# Substitutions in a minibinder against a C_GCAxxG_C_C family protein

The target was a C_GCAxxG_C_C family protein from Coriobacteriaceae, possibly just one domain of it.

Target sequence: MTTSDIQSRSDDLARTAVTLRAERGFNCAQAVACALAPEVGADFEACYLLSEGFGAGMGGHQETCGAISGAVMALSHLNSSGTETSGTTKVATYRLVHELVQRFGEMNGTTRCAELKGIGCDHDPLRSCPGCIEDAVRIAVDIIARREPAE

Starting minibinder, 94 residues: GFPLRPLTPEQQARFERQISPEARRAFLEKVRPEYEAYLERVAAAGSGEEVAAAYRRFAKAFNQELLRVAQEQGADGDDYPDQYTGLRLELEGL

Predicted starting complex, target first:
């Protein structure tokens, strides 16, 4: 399977992530990381366990949206070369993550959980939780698809 | 804007389990005067800027009180938008 094939599944992957949250009680980080796990060769259970603390803007709503954090985990797993060649891929991984964060922020006005949900704010919620999940998945899928063109 | 849509039966049930009837009633009693003041400011407003400022004042009061109540009730922070929607609909009588 080529990375261009993942682009054709973007809507299905976004729907899978939304369903994991809605039907199985995953938080936004768990939903995105776990939906993308098969695509990046990550272990589904490990993604669930490691991402839990990134929900609710890292527990207090003040930090990064969990949907973004879940997508970061997937991109990191995909792009990192691992410990056998440690220190060699982190800058390239930062570029992928920076693009994700920049595109999400341009689309939604912010990357912060509290601001997106309107928690304690002087404005309405800026994006629904399913919307944040869909946006993060679709941006991540686009980044993955462009990273490794078909041979 | 963020559209207010009815909660699904499952969302509604979850919301009601997380925020007790007593807490919802107390929330509405505290926030309703802010909502009524907002409506009066809009009626008297001479510009869109005045309408927007009135809304920001109401939204701040609403969201600050919801945060306080949700924390007090131990509500799931991931469900804040459903809590927001549920209480907005009750406040507006929809």
């Amino acid at each position: 399977m080529t990375t261009s094939d993942i682009q054709s599944r973007s809507d299905d992957l976004a729907r899978t992530a939304v369903t994991l949250r809605a039907e199985r009680g995953f938080n936004c980080a768990q939903a995105v990381a776990c939906a993308l796990a098969p695509e990046v060769g990550a272990d589904f259970e490990a993604c669930y366990l490691l991402s839990e603390g990134f929900g609710a803007g890292m527990g207090g709503h003040q930090e990064t949206c969990g949907a973004i954090s879940g997508a970061v985990m997937a991109l990191s797993h995909l792009n990192s070369s691992g410990t056998e060649t440690s220190g060699t891929t982190k800058v390239a991984t930062y570029r992928l993550v920076h693009e994700l964060v920049q595109r999400f922020g341009e689309m939604n006005g912010t990357t912060r959980c509290a601001e997106l949900k309107g928690i304690g704010c002087d404005h309405d919620p800026l994006r629904s939780c399913p919307g944040c999940i869909e946006d993060a998945v679709r941006i991540a899928v686009d980044i993955i698809a462009r990273r490794e063109p078909a041979e | 804007g963020f559209p207010l849509r009815p909660l699904t039966p499952e969302q509604q049930a979850r919301f009601e389990r997380q925020i007790s009837p007593e807490a919802r009633r107390a929330f509405l009693e505290k926030v309703r005067p802010e909502y009524e003041a907002y409506l009066e400011r809009v009626a008297a407003a001479g510009s869109g800027e005045e309408v927007a400022a009135a809304y920001r004042r109401f939204a701040k009061a609403f969201n600050q009180e919801l945060l306080r109540v949700a924390q007090e009730q131990g509500a799931d922070g991931d469900d804040y938008p459903d809590q927001y929607t549920g209480l907005r609909l009750e406040l507006e009588g929809l």

All structures and effects here were computed rather than measured, with each outcome drawn from a comparison of predicted interfaces.

## Step 1: N63L

N63L probably left the binder holding the target far less tightly, according to the prediction. The binder's Asn63, in helix 3, had hydrogen-bonded to the backbone of target Gly118, Cys121 and His123 and rested against Gly118 and Gly120. With leucine there, the complex could not be modelled reliably. Leucine is about the same size but cannot donate or accept side-chain hydrogen bonds, so it likely left the polar backbone of this target loop without a partner. The starting design remained the current lead.

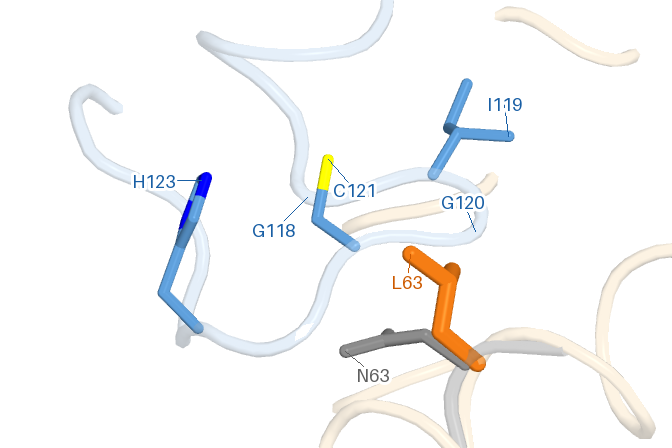
N63L laid onto the earlier design's pose near target Gly118, Cys121 and His123, with the old side chain gray, the new one orange and target residues blue. Dashes in these pictures mark polar contacts in a single prediction; some don't hold up in repeat predictions, and the text doesn't count them.

## Step 2: Y80L

In the current lead, Y80L seemed highly unfavorable to predicted binding. Tyr80, in the binder's helix 4, had lain against target Lys117 and Ile119, whereas the leucine variant gave no trustworthy binding arrangement. A flat ring can cover both an isoleucine and the hydrocarbon stem of a lysine, and a smaller, branched side chain may have been unable to do the same. The substitution was dropped.

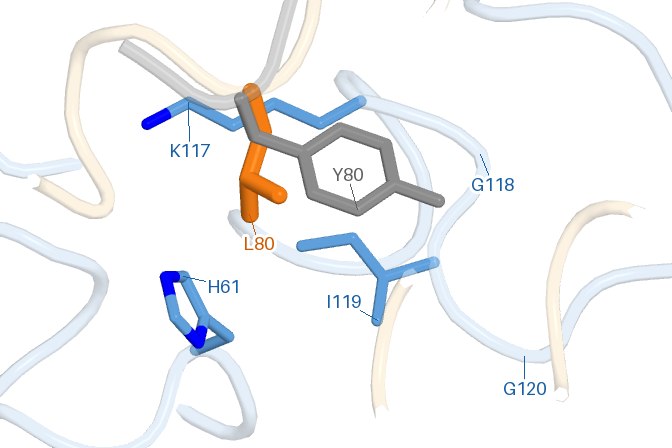
Y80L beside target Lys117, Gly118 and Ile119.

## Step 3: R56N

With R56N, predicted binding went down. Arg56 in binder helix 3 had leaned on target Asp122, and asparagine kept that contact, although the binder's Lys60 lost its hydrogen bond to the backbone of target Gly120. Arginine had formed no salt bridge here, but its positive charge may still have helped near the acidic Asp122. The lead kept Arg56.

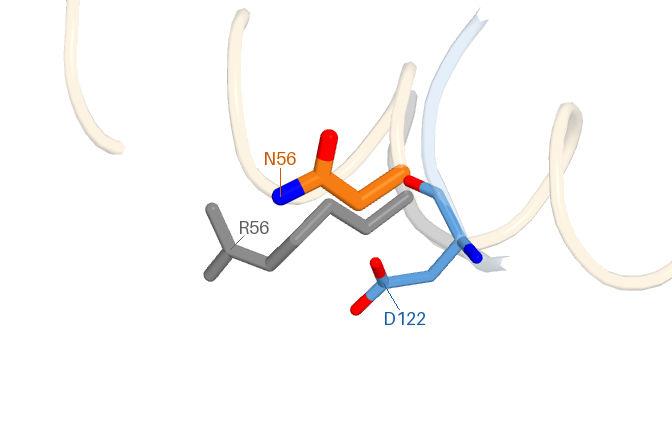
R56N next to target Asp122.

## Step 4: R56L

R56L was predicted to leave the binder attached much more weakly. Leucine only grazed target Asp122, which arginine had rested against. Binder Ala59 came away from target Asp122 and His123, and binder Lys60 again lost its bond to Gly120. In helix 4, binder Tyr80, Pro81 and Tyr84 picked up contacts with target Gly118, Pro125 and Asp124, respectively, but these evidently did not compensate. A short, greasy side chain looked like a poor neighbor for this acidic loop, and it was not kept.

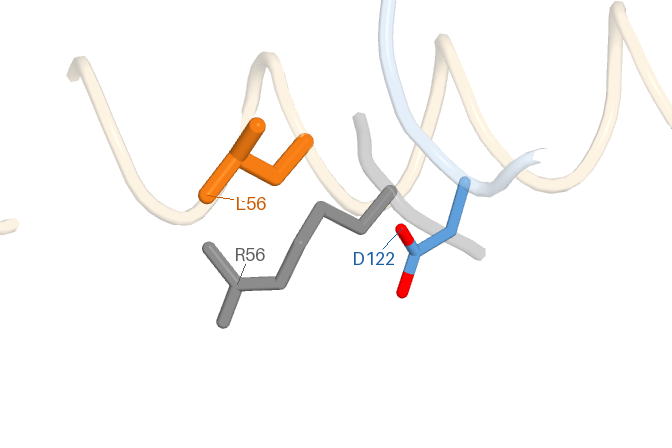
R56L next to target Asp122.

## Step 5: Y80V

Y80V appeared unfavorable to binding in the modelled complex. Valine still touched target Lys117 and Ile119, just as the binder's tyrosine had, but it offers them much less surface. That fitted the idea that this position benefits from a broad ring. The contacts did not explain why valine was less damaging than the larger leucine. Tyr80 stayed.

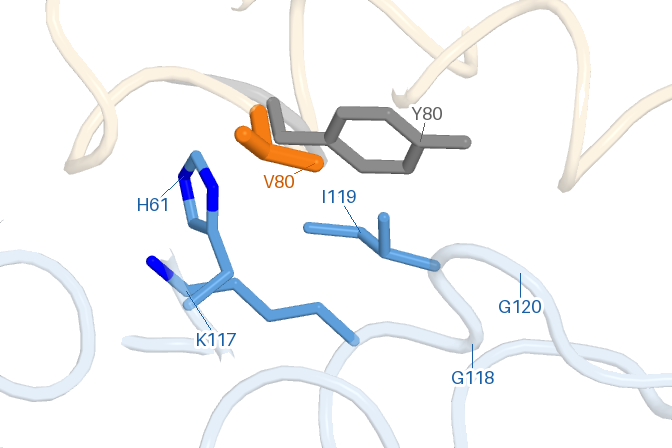
Y80V beside target Lys117, Gly118 and Ile119.

## Step 6: F2L

Predicted binding stayed put with F2L. Phe2, in a loop at the binder's N-terminus, had touched target Pro125 and Ser128. Leucine kept both and also reached Leu126 and Arg127. Touching more residues brought no clear benefit, which suggested that either hydrophobic side chain could serve here. The lead was unchanged.

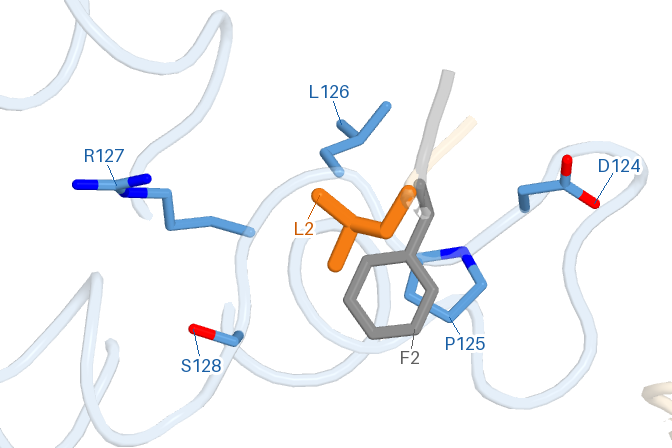
F2L along the target stretch from Asp124 to Ser128.

## Step 7: R56Y

R56Y probably loosened the binder's hold, going by the prediction. Tyrosine hardly reached target Asp122, arginine's former partner. Binder Ala59 lost target His123, and binder Lys60 lost both Gly120 and Cys121. Binder Tyr84 gained contact with target Asp124, while binder Arg14 came close to the like-charged target Arg21.

Amide, aliphatic and aromatic replacements had now all fallen short, so arginine's charge, its flexible reach or both seemed to matter. Arg56 was retained.

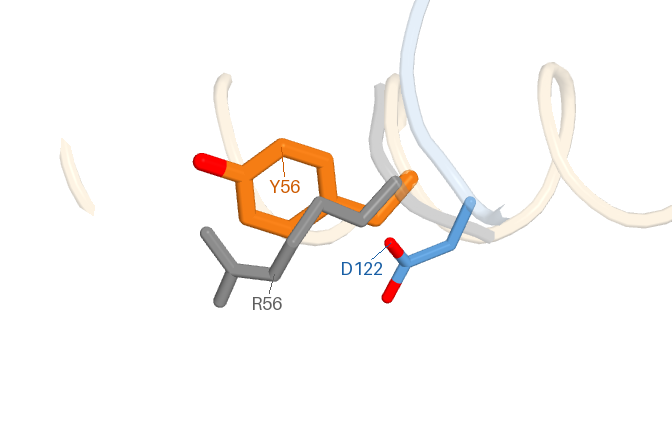
R56Y next to target Asp122.

## Step 8: A59S

A59S seemed inconsequential for predicted binding. Serine sat against target Asp122 and His123 as the alanine in binder helix 3 had, and its hydroxyl found no hydrogen bond to the target. Elsewhere, binder Asp78 slipped away from target Asn27. The position apparently accepted a small side chain whether polar or not, and the lead kept alanine.

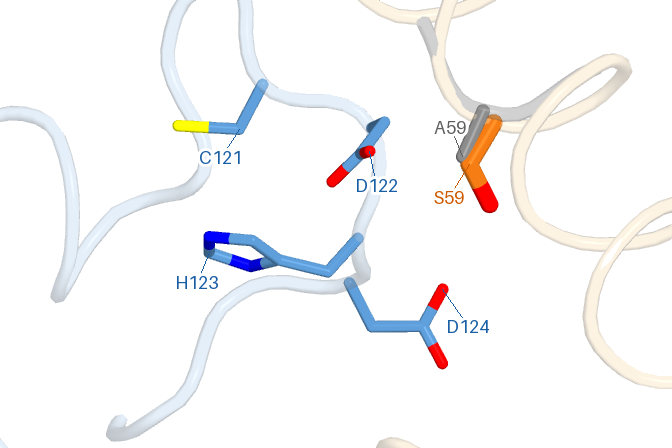
A59S facing the target stretch from Cys121 to Asp124.

## Step 9: N63Y

With N63Y, predicted binding fell sharply. In place of the binder asparagine's hydrogen bonds to the backbone of target Gly118, Cys121 and His123, there was no dependable model of the complex. Tyrosine can form hydrogen bonds, but its hydroxyl sits at the far end of a bulky ring. Taken with the leucine result, this suggested a need for a compact amide that meets the loop at the right distance. Asn63 stayed.

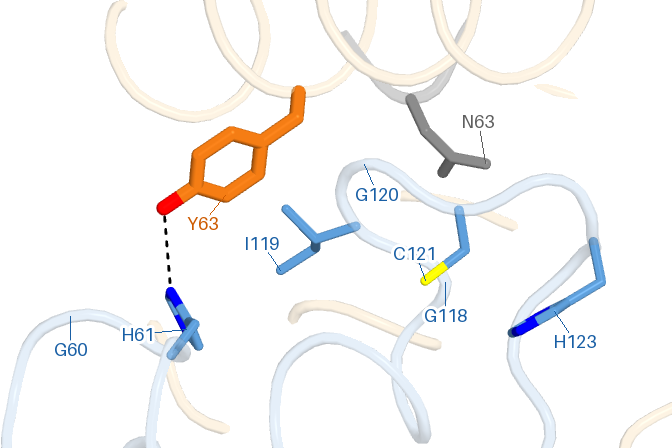
N63Y near target His61, Gly118, Gly120, Cys121 and His123.

## Step 10: Y80W

Y80W was predicted to leave the binder holding on about as tightly as before. Tryptophan preserved tyrosine's contacts with target Lys117 and Ile119 and added a hydrogen bond to the Lys117 backbone. Meanwhile, binder Pro81 lost touch with Lys117, and binder Lys60 lost its bond to target Gly120.

Both aromatic residues had fared better than both aliphatic ones, supporting the inference that ring surface was what counted. With no clear gain, the lead kept tyrosine.

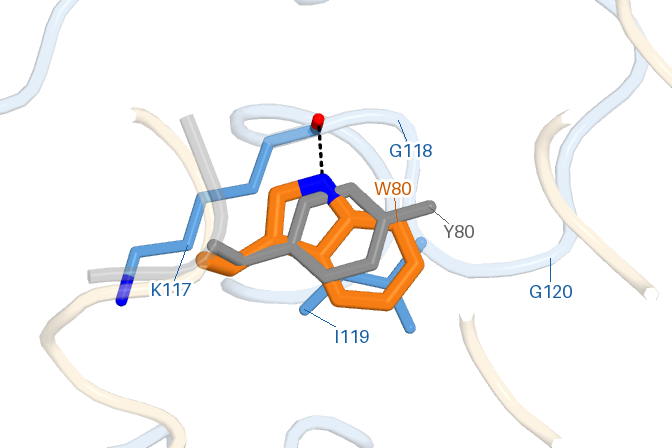
Y80W beside target Lys117, Gly118 and Ile119.

## Step 11: D78Q

D78Q appeared to make little difference to computed binding. Asp78, in the binder loop between helices 3 and 4, had formed a salt bridge with target Lys117 and a hydrogen bond to the backbone of Ala56. Glutamine gave up both and bonded to the backbone of target Cys28 instead. It kept the contact with target Asn27 and the hydrogen bond from its own backbone to target Arg21. The salt bridge thus looked replaceable, at least when another polar contact was available. The lead retained Asp78.

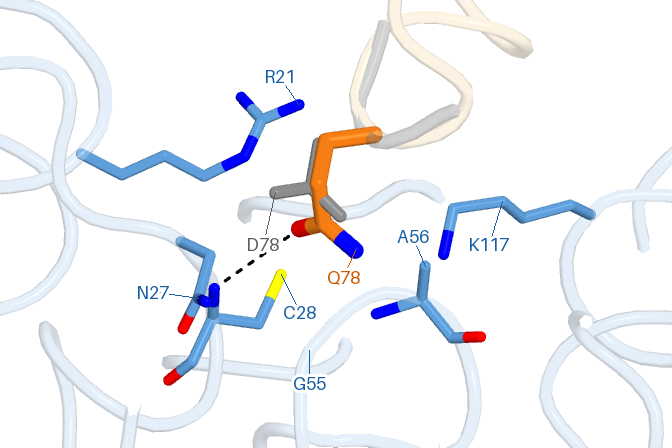
D78Q among target Arg21, Asn27, Cys28, Ala56 and Lys117.

## Step 12: K60I

Predicted binding held steady with K60I. Lys60 in binder helix 3 had hydrogen-bonded to the backbone of target Gly120 and touched Cys121 and Asp122, while isoleucine kept only Asp122. Binder Tyr84 gained contact with target Asp124, and binder Asp78 lost target Asn27.

Neither the positive charge nor the Gly120 bond seemed essential at this position. Losing that bond was therefore unlikely to be the whole reason the Arg56 variants had suffered. Lys60 remained in the lead.

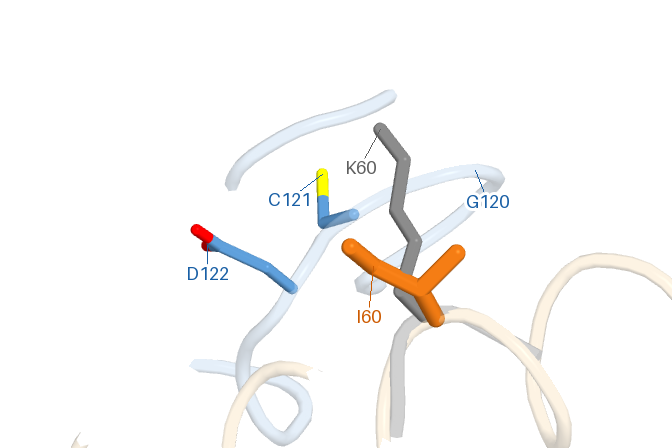
K60I beside target Gly120, Cys121 and Asp122.

## Step 13: Y84D

Y84D probably left the binder with a far weaker grip, as modelled. Tyr84 in binder helix 4 had hydrogen-bonded to target Asp124 and lain against Pro125, but the aspartate variant could not be placed on the target with any certainty. The substitution removed a ring suited to a proline neighbor and replaced a hydrogen-bond donor with a negative charge near Asp124. Either could have contributed, and the variant was dropped.

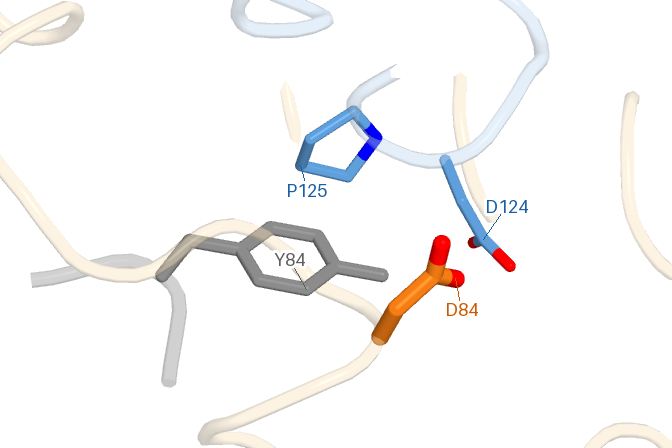
Y84D laid onto the earlier design's pose near target Asp124 and Pro125.

## Step 14: V69L

Placed in the current lead, V69L seemed favorable to predicted binding. Neither valine nor leucine at this position in binder helix 3 made a steady contact with the target, so the differences lay elsewhere. Binder Arg14 gained a hydrogen bond to the backbone of target Ala22, and binder Tyr80 and Tyr84 gained contacts with target Gly118 and Asp124, respectively. Binder Lys60 lost target Cys121, and binder Asp78 lost target Asn27.

The larger side chain may have adjusted how the binder's helices sat together, though the contacts did not establish a cause. The V69L variant became the current lead.

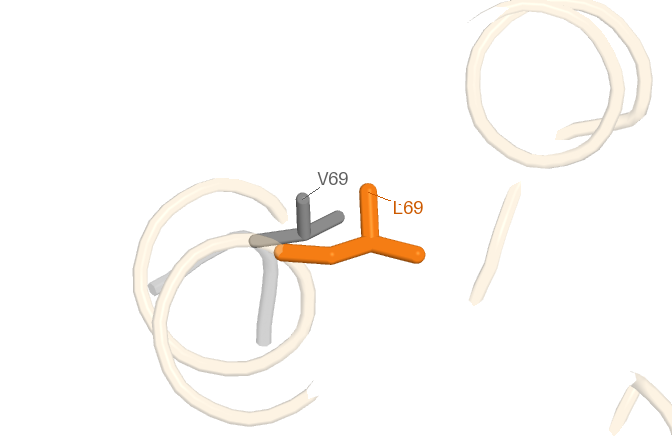
V69L, with no target residue close enough to be drawn.

## Step 15: Y55E

With Y55E, predicted binding dropped below that of the new lead. Tyr55 in binder helix 3 had rested against target Asp124 and hydrogen-bonded to it, whereas glutamate made no lasting target contact. A carboxylate cannot ordinarily stand in for the hydroxyl as a donor, and it would tend to repel the aspartate. As with Y84D, trading a tyrosine for an acid near Asp124 looked like a poor exchange. Tyr55 stayed.

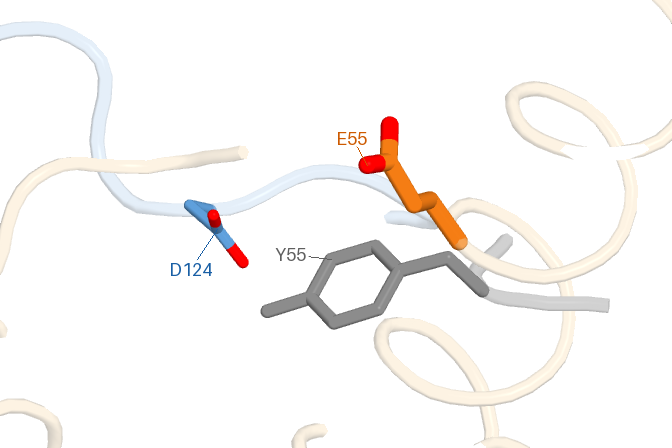
Y55E near target Asp124.

## Step 16: K60E

K60E was predicted to leave the binder much less tightly bound. In the current lead, binder Lys60 had bonded to the backbone of target Gly120 and touched Asp122. With glutamate, no convincing complex emerged. Neutral isoleucine had been tolerated in the starting design, so the likely problem was the added negative charge beside Asp122, more than the missing lysine. The substitution was discarded.

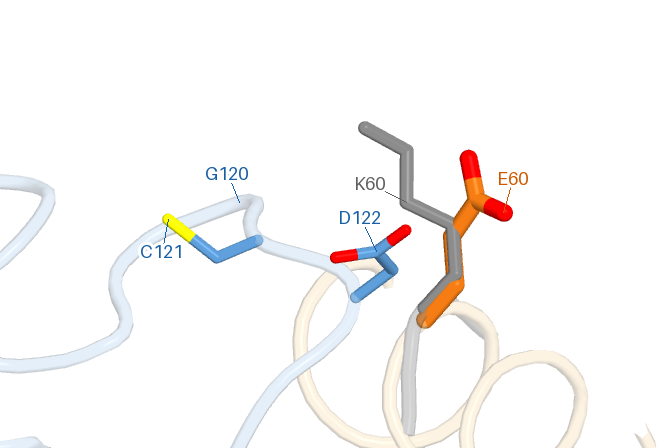
K60E beside target Gly120, Cys121 and Asp122.

## Step 17: D79N

D79N appeared to work against binding in the prediction. The binder's loop residue Asp79 had formed a salt bridge with target Arg21, and asparagine had no stable target contact. The contacts that binder Arg14, Tyr80 and Tyr84 had gained with V69L also disappeared, although binder Gln64 now touched target Gly120.

Asparagine has nearly the shape of aspartate without its charge, so charge was probably what mattered here. The lead kept Asp79.

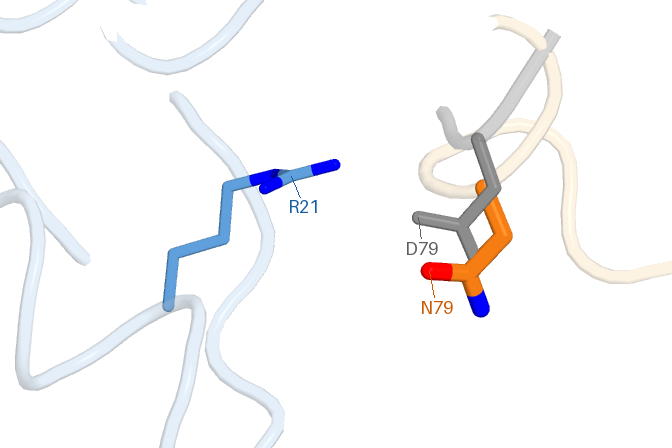
D79N near target Arg21.

## Step 18: G77L

Predicted binding went up with G77L. Gly77, in the same binder loop, had only brushed target His61, Lys117 and Ile119. Leucine settled against His61, and the neighboring binder Asp78 gained a hydrogen bond to that histidine. The new side chain plausibly covered surface that glycine could not reach, and it may also have steadied the loop. G77L was carried forward alongside V69L.

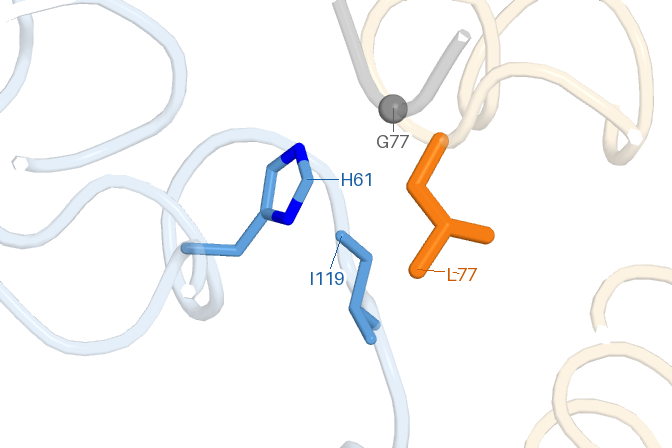
G77L beside target His61 and Ile119.

## The final design

The best design overall was V69L/G77L. It was predicted to bind far better than the starting design, and its interface was modelled with confidence.

Final sequence: GFPLRPLTPEQQARFERQISPEARRAFLEKVRPEYEAYLERVAAAGSGEEVAAAYRRFAKAFNQELLRLAQEQGADLDDYPDQYTGLRLELEGL

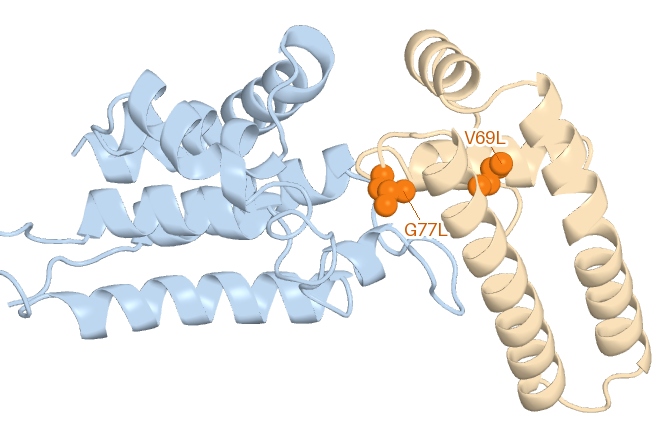
The whole final complex, with the target pale blue, the binder pale orange and the side chains that differ from the start as orange spheres.

## What this target wants from a binder

The predictions favored a binder whose helices 3 and 4 engaged the target from Lys117 to Pro125. They favored a compact amide at binder position 63 to hydrogen-bond with that loop's backbone, and an aromatic ring at 80 to cover target Lys117 and Ile119. Around target Asp124, they favored keeping binder Tyr55 and Tyr84 as donors. Binder Arg88 also formed a salt bridge there but was never varied. Near target Asp122, arginine was the preferred residue at binder position 56, and either alanine or serine served at 59.

In the binder's connecting loop, the predictions favored a negative charge at 79 for target Arg21 and leucine at 77 against target His61. Leucine at 69 also helped, apparently indirectly. Binder positions 2, 60 and 78 each tolerated a substitution without gaining from it.

The computed results argued against acids at binder positions 55, 60 and 84, which faced target Asp122 or Asp124. They also disfavored leucine or tyrosine in place of Asn63, aliphatic replacements for Tyr80, and removing the charged side chains of Arg56 or Asp79.